User: What surface does this antibody Fv cover on the SWIRM domain of Schizosaccharomyces pombe Laf2?

Target: LKAEWKGPPLDLSDDPYRDLLHPAELHLASTLRLPCLIYLDNKKRIFAEWHHRRQQGLTFRKTDAQRASRVDVNKASRLWKAFHEVGFFDD

Starting design: VH: EVQLVQSGAEVKKPGASVKVSCKASGYTFTDHAIHWVRQAPGQGLEWIGGINPNNGGTVYRRKFQGRVTMTADTSTSTVYMELSSLRSEDTAVYYCARGIDLFTADVWGQGTLVTVSS VL: DVQVTQSPSSLSASVGDRVTITCRSSQSPTYSNGYTYLSWYLHKPGKAPQLLIYEVSNRASGVPDRFSGSGSGTDFTLTISSLQPEDFATYYCMQVNYSGWTFGQGTKVEIK

Computed backbone of the complex, before any changes:
Amino acid sequence: LKAEWKGPPLDLSDDPYRDLLHPAELHLASTLRLPCLIYLDNKKRIFAEWHHRRQQGLTFRKTDAQRASRVDVNKASRLWKAFHEVGFFDD
Amino acid sequence: EVQLVQSGAEVKKPGASVKVSCKASGYTFTDHAIHWVRQAPGQGLEWIGGINPNNGGTVYRRKFQGRVTMTADTSTSTVYMELSSLRSEDTAVYYCARGIDLFTADVWGQGTLVTVSS
Amino acid sequence: DVQVTQSPSSLSASVGDRVTITCRSSQSPTYSNGYTYLSWYLHKPGKAPQLLIYEVSNRASGVPDRFSGSGSGTDFTLTISSLQPEDFATYYCMQVNYSGWTFGQGTKVEIK
């Protein structure tokens, strides 16, 4: 899971929910400056939308992920890209 | 038809440990966190902690840190909560609950009564 | 740590009454995403808790229209517009925060 962001990474070492994330996800959340709770919430929203659209035979685009998300649209775009590039939205 | 089915009631002496199981069915077990909540007689609901079955990661309420261990067995779709060094104030009904996300417990187990008495 | 206080601790009411339960938190459950992670649960003796309301005001699937939630900041309300016999139970608000899940102490609703 890869992403870039212009600000410094968020230090998540004291986030009480950090262990609920895989290490690659913790790095992604840190890079996008998302607290662990907010990362997990938005991952769930994005994947729920992907599942819904797949069942209807629709494509899953960056803008679909942005609409499902509850973060800055630029952060939502980067989450989508990170997940898309590793094949999470493949059939 | 999502279900969480817990193990049966337990009677323990002070100082012992108890391990309660919670078997999940009707959904993809690794997609949702499982949380544990208890209710002592005459008291309200108290969150103990949660586990992500996908990676085994846990979060515990500070009060229980050091006495509680949560584990998951993906081959049986079962979560376990073990509470050690039991005291009489640990007498309670213990519930497991599925987090639809980290913020909402949508499906609950039937509860397991743990009684700690000498 | 975060404290969540409900009011009243108990009440008695008749079928058909409007019932209001409040929940006050020492720390706002509104996060940087603008979302407020406050939910309400119903609990009857011998049964598992049941989700009623999530994210302040959204009814869970199968929850009747007489249940509604509102509030902002640190103050939140569950309203039962017309109490039914099956509504006697203890009601809990719950906040997700960085110390975990924090439940209010509960409000017992008894039917006269």
């Amino acid at each position: 899971l890869k992403a870039e962001w212009k600000g410094p990474p968020l230090d998540l070492s004291d986030d009480p929910y950090r262990d609920l994330l895989h290490p690659a996800e913790l790095h992604l959340a840190s890079t996008l400056r998302l607290p662990c709770l907010i990362y997990l919430d938005n991952k769930k929203r994005i994947f729920a939308e992907w599942h819904h659209r797949r069942q209807q035979g629709l494509t899953f685009r960056k803008t679909d992920a942005q609409r499902a998300s509850r973060v800055d649209v630029n952060k939502a775009s980067r989450l989508w890209k990170a997940f898309h590039e590793v094949g999470f939205f493949d059939d | 038809e999502v279900q969480l089915v817990q193990s049966g009631a337990e009677v323990k002496k002070p100082g012992a440990s108890v391990k309660v199981s919670c078997k999940a069915s009707g959904y993809t077990f690794t997609d949702h966190a499982i949380h544990w909540v208890r209710q002592a007689p005459g008291q309200g609901l108290e969150w103990i902690g949660g586990i992500n079955p996908n990676n085994g990661g846990t979060v515990y309420r500070r009060k229980f840190q050091g006495r509680v261990t949560m584990t998951a067995d993906t081959s049986t779709s079962t979560v376990y909560m073990e509470l050690s060094s039991l005291r009489s104030e640990d007498t309670a009904v213990y519930y497991c609950a599925r987090g639809i996300d980290l913020f909402t417990a949508d499906v609950w187990g039937q509860g397991t009564l743990v009684t700690v008495s000498s | 740590d975060v404290q969540v206080t409900q009011s009243p601790s108990s009440l008695s009411a008749s079928v058909g009454d409007r019932v209001t339960i409040t929940c006050r938190s020492s720390q706002s459950p509104t996060y940087s995403n603008g979302y407020t992670y406050l939910s309400w649960y119903l609990h009857k003796p011998g049964k598992a808790p049941q989700l009623l309301i999530y994210e302040v005001s959204n009814r869970a699937s199968g929850v009747p229209d007489r249940f509604s939630g509102s509030g902002s900041g640190t103050d939140f309300t569950l309203t039962i517009s017309s109490l039914q016999p099956e509504d006697f139970a203890t009601y809990y608000c719950m906040q997700v925060n960085y110390s975990g899940w924090t439940f209010g102490q509960g409000t017992k609703v008894e039917i006269k």

Reply: It covers a hydrophobic patch formed by Pro16, Tyr17, Leu20, Leu37 and Ile38, along with the charged residues Asp41, Lys44, Arg45 and Arg70. Target residues carry no prefix, while H: and L: mark the binder's heavy and light chains, each numbered sequentially. All structures and effects on binding here are computed predictions, not laboratory measurements.

User: Is the candidate with H:His32Glu and L:Tyr35Asp an improvement or a regression?

Reply: A predicted regression, so the start remains the working design. There, H:His32 in CDR-H1 grazes Lys44 and L:Tyr35 in CDR-L1 rests against Arg70. The candidate cannot be placed reliably on the target, so contacts cannot explain the loss.

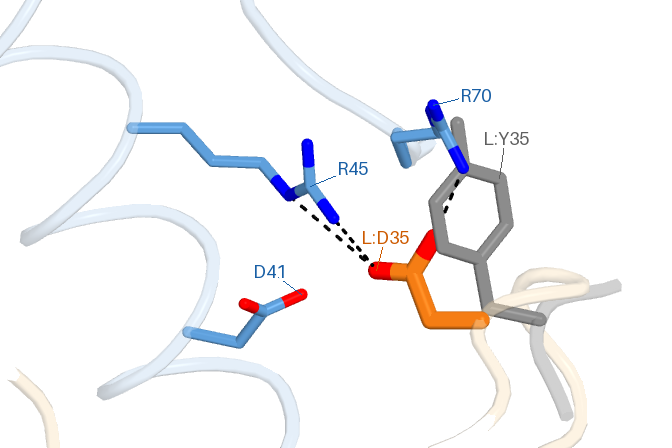
L:Tyr35Asp near Asp41, Arg45 and Arg70, with the old side chain gray, the new one orange and target residues blue. These views use one predicted model apiece and draw its polar contacts as dashes; a bond that most other predictions lack is treated as absent in the text.

User: Judge L:Tyr98Asn: does binding drop?

Reply: No, predicted binding climbs, and this becomes the working design. The CDR-L3 tyrosine lies against Pro16, Tyr17 and Leu37, whereas asparagine keeps only Pro16. Less contact does not obviously explain a gain, though the bulky ring may fit this corner awkwardly.

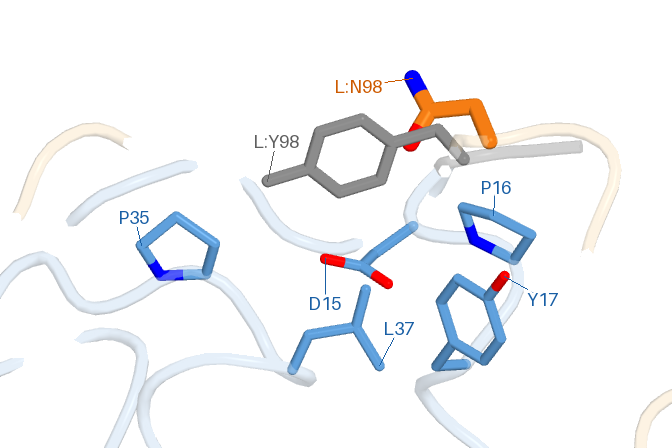
L:Tyr98Asn beside Pro16, Tyr17 and Leu37.

User: Are L:Ser32Leu and L:Tyr35Trp together likely to be harmful?

Reply: No, they are predicted to be neutral and are not kept. In CDR-L1, leucine settles on Pro35 and Ile38, which serine hardly reaches, and tryptophan covers Arg45 as well as Arg70. Losses elsewhere, including the salt bridge from L:Glu55 to Arg70, may offset the added packing.

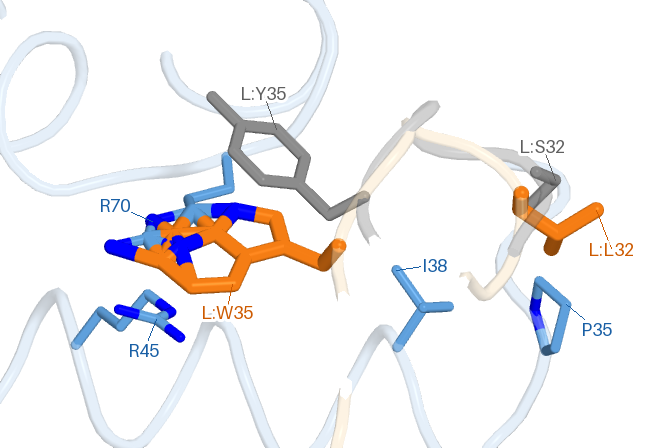
L:Ser32Leu and L:Tyr35Trp with Pro35, Ile38, Arg45 and Arg70.

User: Does H:Ile100Glu lose or gain affinity?

Reply: Neither, by prediction, so the working design stands. This CDR-H3 position gives up its backbone hydrogen bond to Lys44, while neighboring H:Asp101 gains a salt bridge to that lysine, plausibly an even trade.

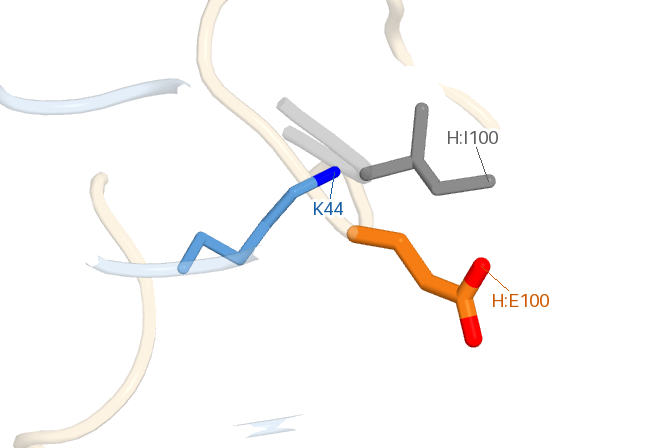
H:Ile100Glu beside Lys44.

User: Is H:Ala33Leu with L:Asn97Ser an improvement or a regression?

Reply: A predicted improvement, and both swaps carry forward. In CDR-H1, leucine just reaches Leu20, where alanine has no steady contact. In CDR-L3, serine keeps asparagine's backbone hydrogen bond to Tyr17. Extra hydrophobic surface near Leu20 may help, but neither swap can be credited separately.

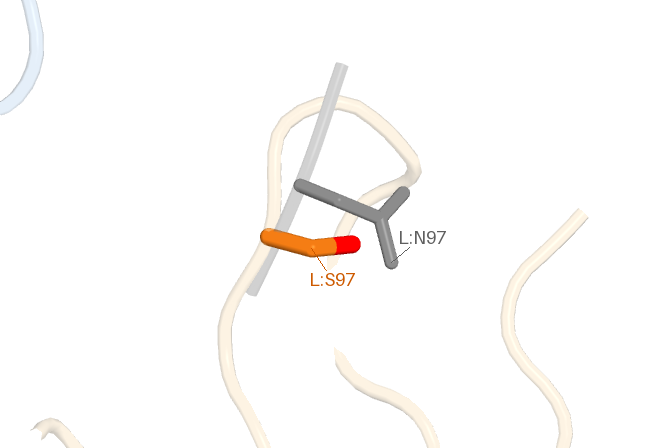
L:Asn97Ser, with no target residue close enough to be drawn.

User: Does binding drop with H:Leu102Thr and L:Tyr37Arg?

Reply: No, modelled binding holds steady, and neither is kept. Threonine in CDR-H3 retains the Leu37 contact and adds Leu40. Arginine in CDR-L1 meets Leu37 and replaces tyrosine's hydrogen bond to Asp41 with a salt bridge. However, H:Phe103 loses Leu37, which may cancel those gains.

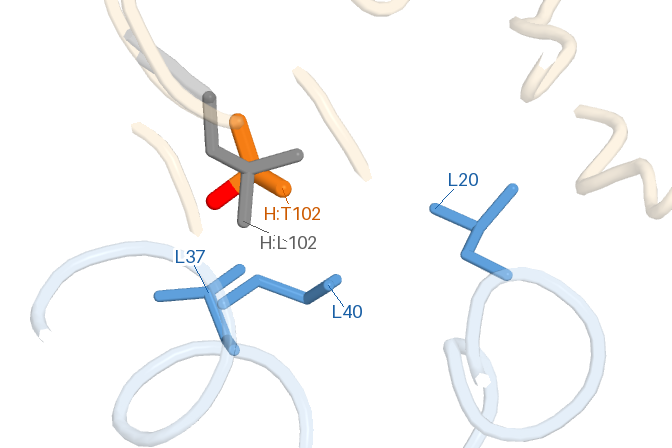
H:Leu102Thr among Leu20, Leu37 and Leu40.

User: Is L:Ser97Met likely to harm binding?

Reply: No, it is expected to be neutral, and serine stays. Both residues bond to Tyr17 through the backbone, as asparagine does, which may be why a longer side chain makes little difference.

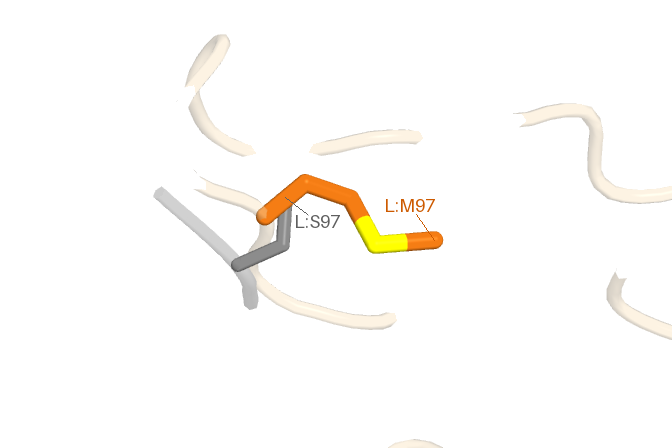
L:Ser97Met, with no target residue near enough to show.

User: Do H:Ile100Glu and H:Leu102Pro together lose or gain affinity?

Reply: They gain predicted affinity, and both enter the working design. Glutamate, like isoleucine, only brushes Lys44, while proline lies against Asp41 instead of leucine's partner, Leu37. The glutamate swap alone is neutral in an earlier background, which points toward proline or the combination. Proline's ring restricts the backbone and may hold CDR-H3 in a suitable shape.

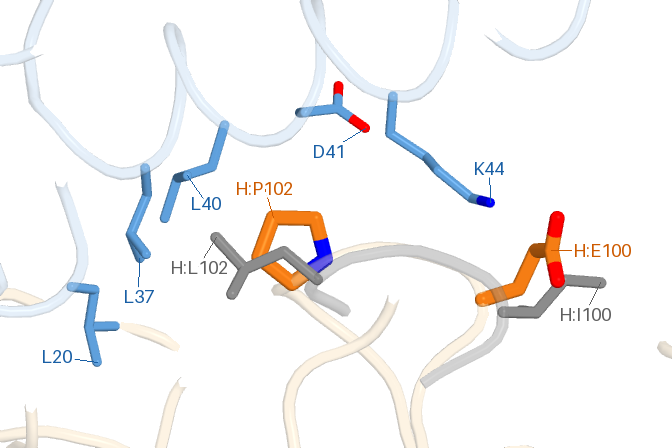
H:Ile100Glu and H:Leu102Pro near Leu37, Asp41 and Lys44.

User: Is L:Thr30Leu with L:Tyr35Ile an improvement or a regression?

Reply: Neither; the candidate is predicted to perform on par and is set aside. Neither residue at L:30 makes lasting target contact. Isoleucine takes over tyrosine's place against Arg70, suggesting that this contact needs no aromatic ring.

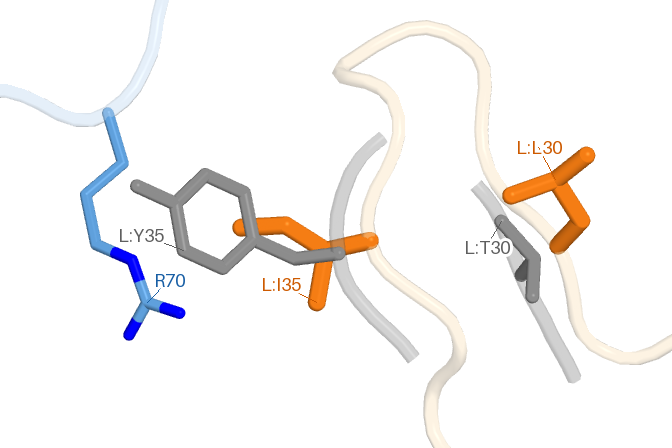
L:Thr30Leu and L:Tyr35Ile with Arg70.

User: Judge H:Pro102Glu: does binding drop?

Reply: Yes, predicted binding drops slightly, so proline stays. Glutamate keeps the Asp41 contact, adds a backbone hydrogen bond to it, reaches Leu37 and Leu40, and forms a salt bridge with Lys44. These additions do not explain a decline. Losing proline's rigidity, or placing a carboxylate near Asp41 and the leucines, may outweigh them.

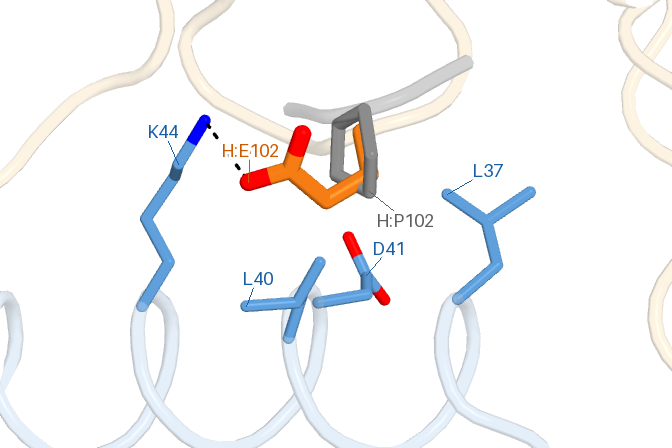
H:Pro102Glu among Leu37, Leu40, Asp41 and Lys44.

User: Are L:Asn33Gly and L:Val96Thr likely to be harmful?

Reply: Yes, the pair is predicted to weaken binding and is dropped. Glycine removes the hydrogen bond from L:Asn33 to the Arg70 backbone and may loosen CDR-L1. In CDR-L3, threonine skims Tyr17 and Leu37 as valine does, but brings a hydroxyl to a hydrophobic spot. Either swap could be responsible.

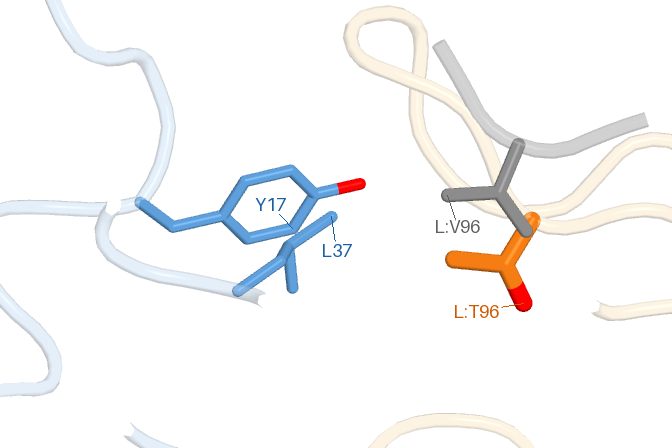
L:Val96Thr near Tyr17 and Leu37.

User: Does H:Asn55Val with L:Glu55Trp lose or gain affinity?

Reply: Neither gain nor loss is predicted, so the working design is unchanged. In CDR-H2, valine trades a hydrogen bond to the Leu21 backbone for packing against Leu20, Leu21 and His22. In CDR-L2, tryptophan lies against Arg45 and Arg70 in place of glutamate's salt bridges. Packing seems to compensate for the lost polar bonds.

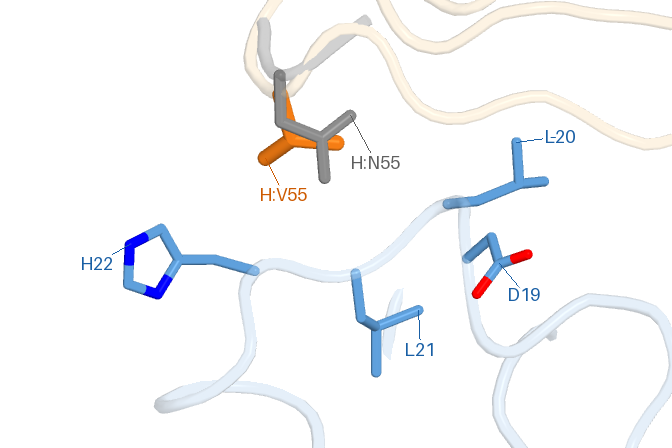
H:Asn55Val beside Asp19, Leu20, Leu21 and His22.

User: Is H:Asn52Tyr an improvement or a regression?

Reply: A predicted regression, so asparagine stays. This CDR-H2 asparagine both touches Leu20 and hydrogen bonds to its backbone. Tyrosine keeps the packing, reaches Leu40 and bonds to Lys43, but the backbone bond disappears, as does that from L:Asn33 to Arg70. The site appears to suit a compact polar side chain.

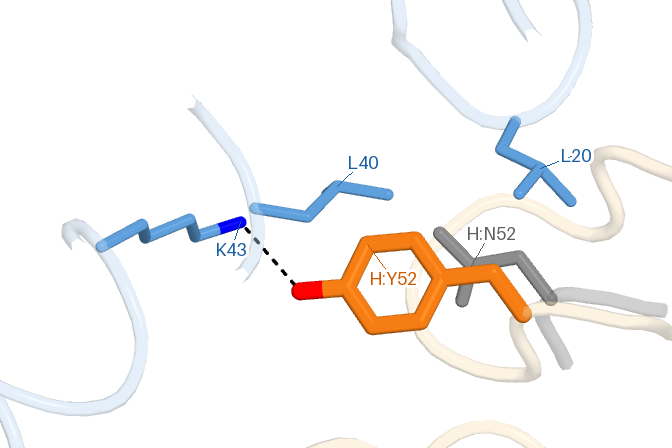
H:Asn52Tyr with Leu20, Leu40 and Lys43.

User: Does binding drop with H:Gly57Arg and H:Thr58Tyr?

Reply: Yes, computed binding drops, and neither is kept. Both original CDR-H2 residues lightly touch Asp19 and Leu20, as does the new tyrosine. Arginine bonds to the Asp19 and Leu21 backbones and presses against Leu20 and Leu21. Meanwhile, H:Asn52 loses its packing with Leu20 and H:Val59 with Tyr17, so the added bulk may displace useful neighbors.

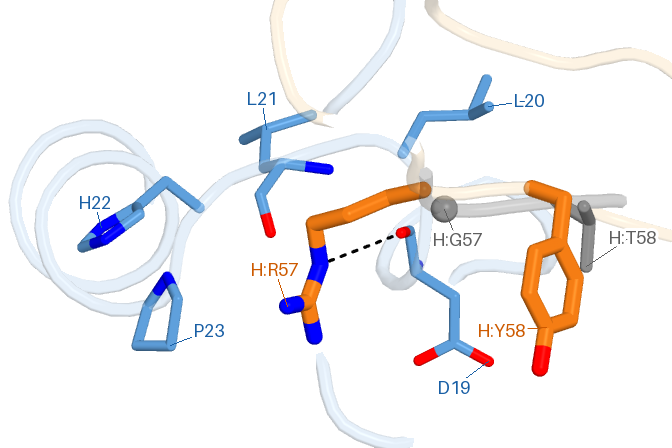
H:Gly57Arg and H:Thr58Tyr along the stretch from Asp19 to Pro23.

User: Are L:Tyr35Gln and L:Tyr37Glu likely to be harmful?

Reply: No, the prediction is neutral, and both tyrosines stay. Glutamine maintains the Arg70 contact and adds a hydrogen bond to Asp41. Glutamate makes no steady contact, but L:Tyr37 only grazes Ile38, Asp41 and Arg70 in the working design, so there is probably little to lose.

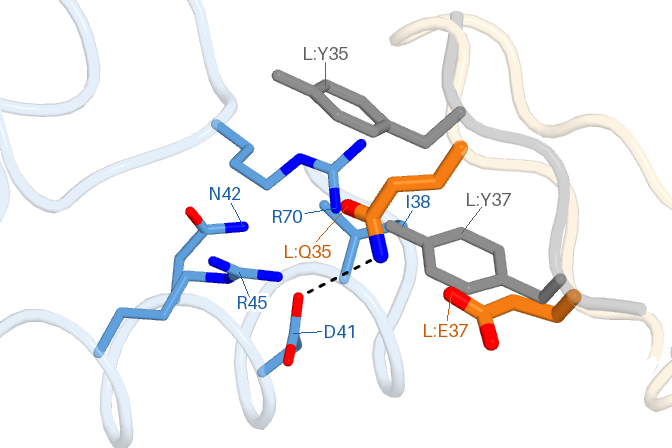
L:Tyr35Gln and L:Tyr37Glu near Ile38, Asp41 and Arg70.

User: Does L:Tyr35Glu lose or gain affinity?

Reply: Predicted affinity is about the same, so the swap is not adopted. Glutamate rests against Arg70 like tyrosine and adds a salt bridge, but L:Glu55 loses its own bridge to that arginine. One acid apparently just replaces another.

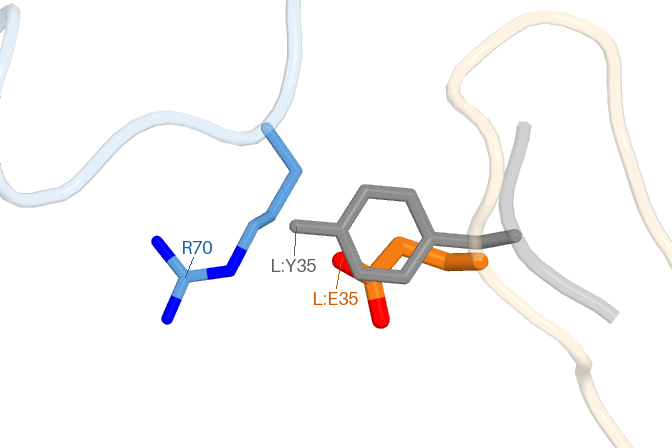
L:Tyr35Glu beside Arg70.

User: Is L:Tyr35Asp alone an improvement or a regression?

Reply: Neither; it is modelled on par, and tyrosine stays. Aspartate exchanges packing against Arg70 for a salt bridge, while L:Asn33 loses its bond to the Arg70 backbone. This casts suspicion on H:His32Glu, or the pairing, in the first candidate, although the background differs.

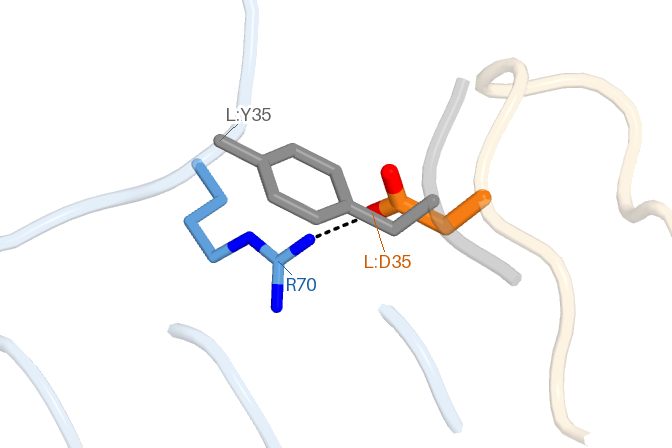
L:Tyr35Asp beside Arg70.

User: Judge H:Asn55Ile with H:Glu100Asp: does binding drop?

Reply: No, it is predicted to hold steady, and neither carries forward. Like valine, isoleucine replaces the bond to the Leu21 backbone with packing along Leu20, Leu21 and His22. Either acid at H:100 scarcely reaches Lys44, so its length seems unimportant.

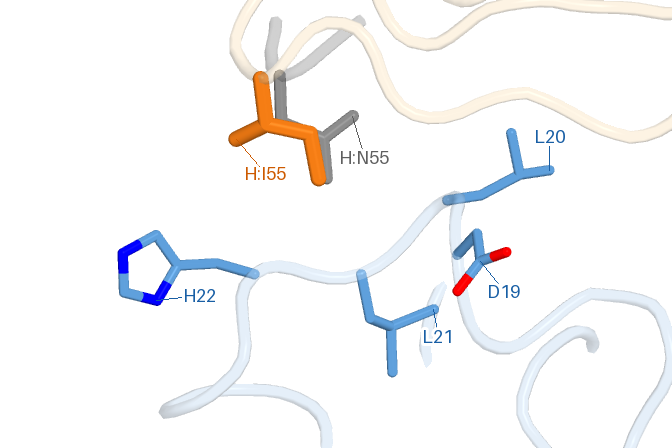
H:Asn55Ile beside Asp19, Leu20, Leu21 and His22.

User: Are H:Ile51Met and L:Asn98Ile likely to be harmful?

Reply: No, they are expected to be neutral, leaving the working design as it is. Methionine in CDR-H2 has the same marginal contact with Leu20 as the residue it replaces. Isoleucine at L:98 sits against Pro16 just as asparagine does, suggesting that the earlier gain there owes more to removing tyrosine than to adding an amide.

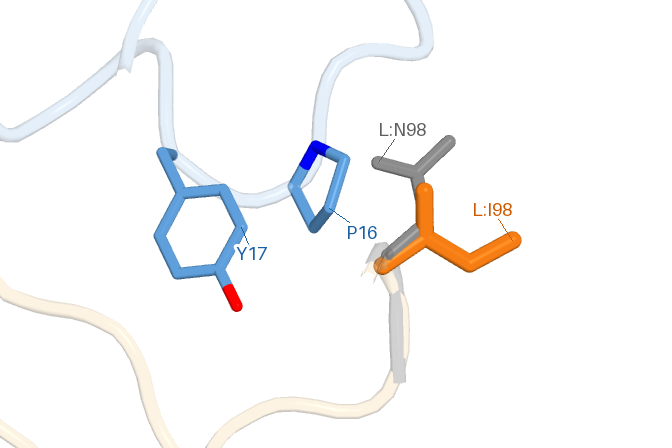
L:Asn98Ile beside Pro16 and Tyr17.

User: Which candidate is best overall?

Reply: It is the working design carrying H:Ala33Leu, H:Ile100Glu, H:Leu102Pro, L:Asn97Ser and L:Tyr98Asn. It is predicted to bind far better than the start, with a confidently modelled interface.

Its sequence: VH: EVQLVQSGAEVKKPGASVKVSCKASGYTFTDHLIHWVRQAPGQGLEWIGGINPNNGGTVYRRKFQGRVTMTADTSTSTVYMELSSLRSEDTAVYYCARGEDPFTADVWGQGTLVTVSS VL: DVQVTQSPSSLSASVGDRVTITCRSSQSPTYSNGYTYLSWYLHKPGKAPQLLIYEVSNRASGVPDRFSGSGSGTDFTLTISSLQPEDFATYYCMQVSNSGWTFGQGTKVEIK

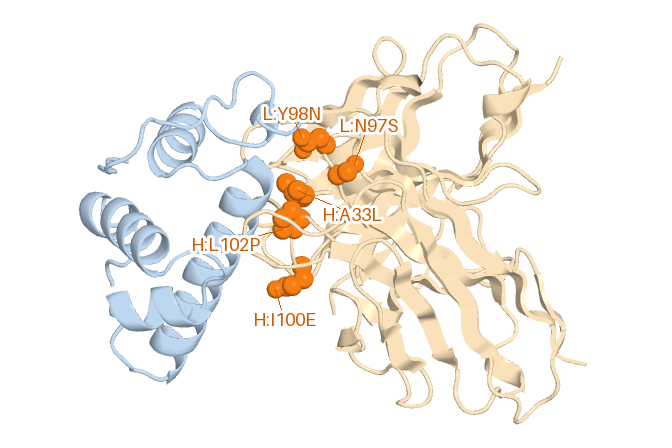
The whole final complex, with the target pale blue, the binder pale orange and side chains that differ from the start as orange spheres.

User: What does this target want from a binder?

Reply: Around Leu20, the predictions favor hydrophobic packing from H:Leu33 and H:Val59, with compact H:Asn52 bonding to the target backbone. At Pro16 and Tyr17, they favor a side chain smaller than tyrosine at L:98, alongside backbone hydrogen bonds from L:Ser97 and L:Gly100. Along the helix, the preferred design sets H:Pro102 against Asp41, H:Phe103 against Leu37 and Asp41, L:Tyr31 against Ile38, and H:His32 against Lys44. At the basic edge, L:Asn33 bonds to the Arg70 backbone and L:Glu55 pairs with Arg45 and Arg70.

Positions L:35, L:37, H:55 and L:55 appear tolerant of quite different chemistry. The predictions disfavor tyrosine at H:52, bulky residues at H:57 and H:58 together, L:Asn33Gly paired with L:Val96Thr, H:His32Glu paired with L:Tyr35Asp and, slightly, glutamate in place of H:Pro102. Overall, they favor a close fit of modest side chains over simply adding contacts or salt bridges.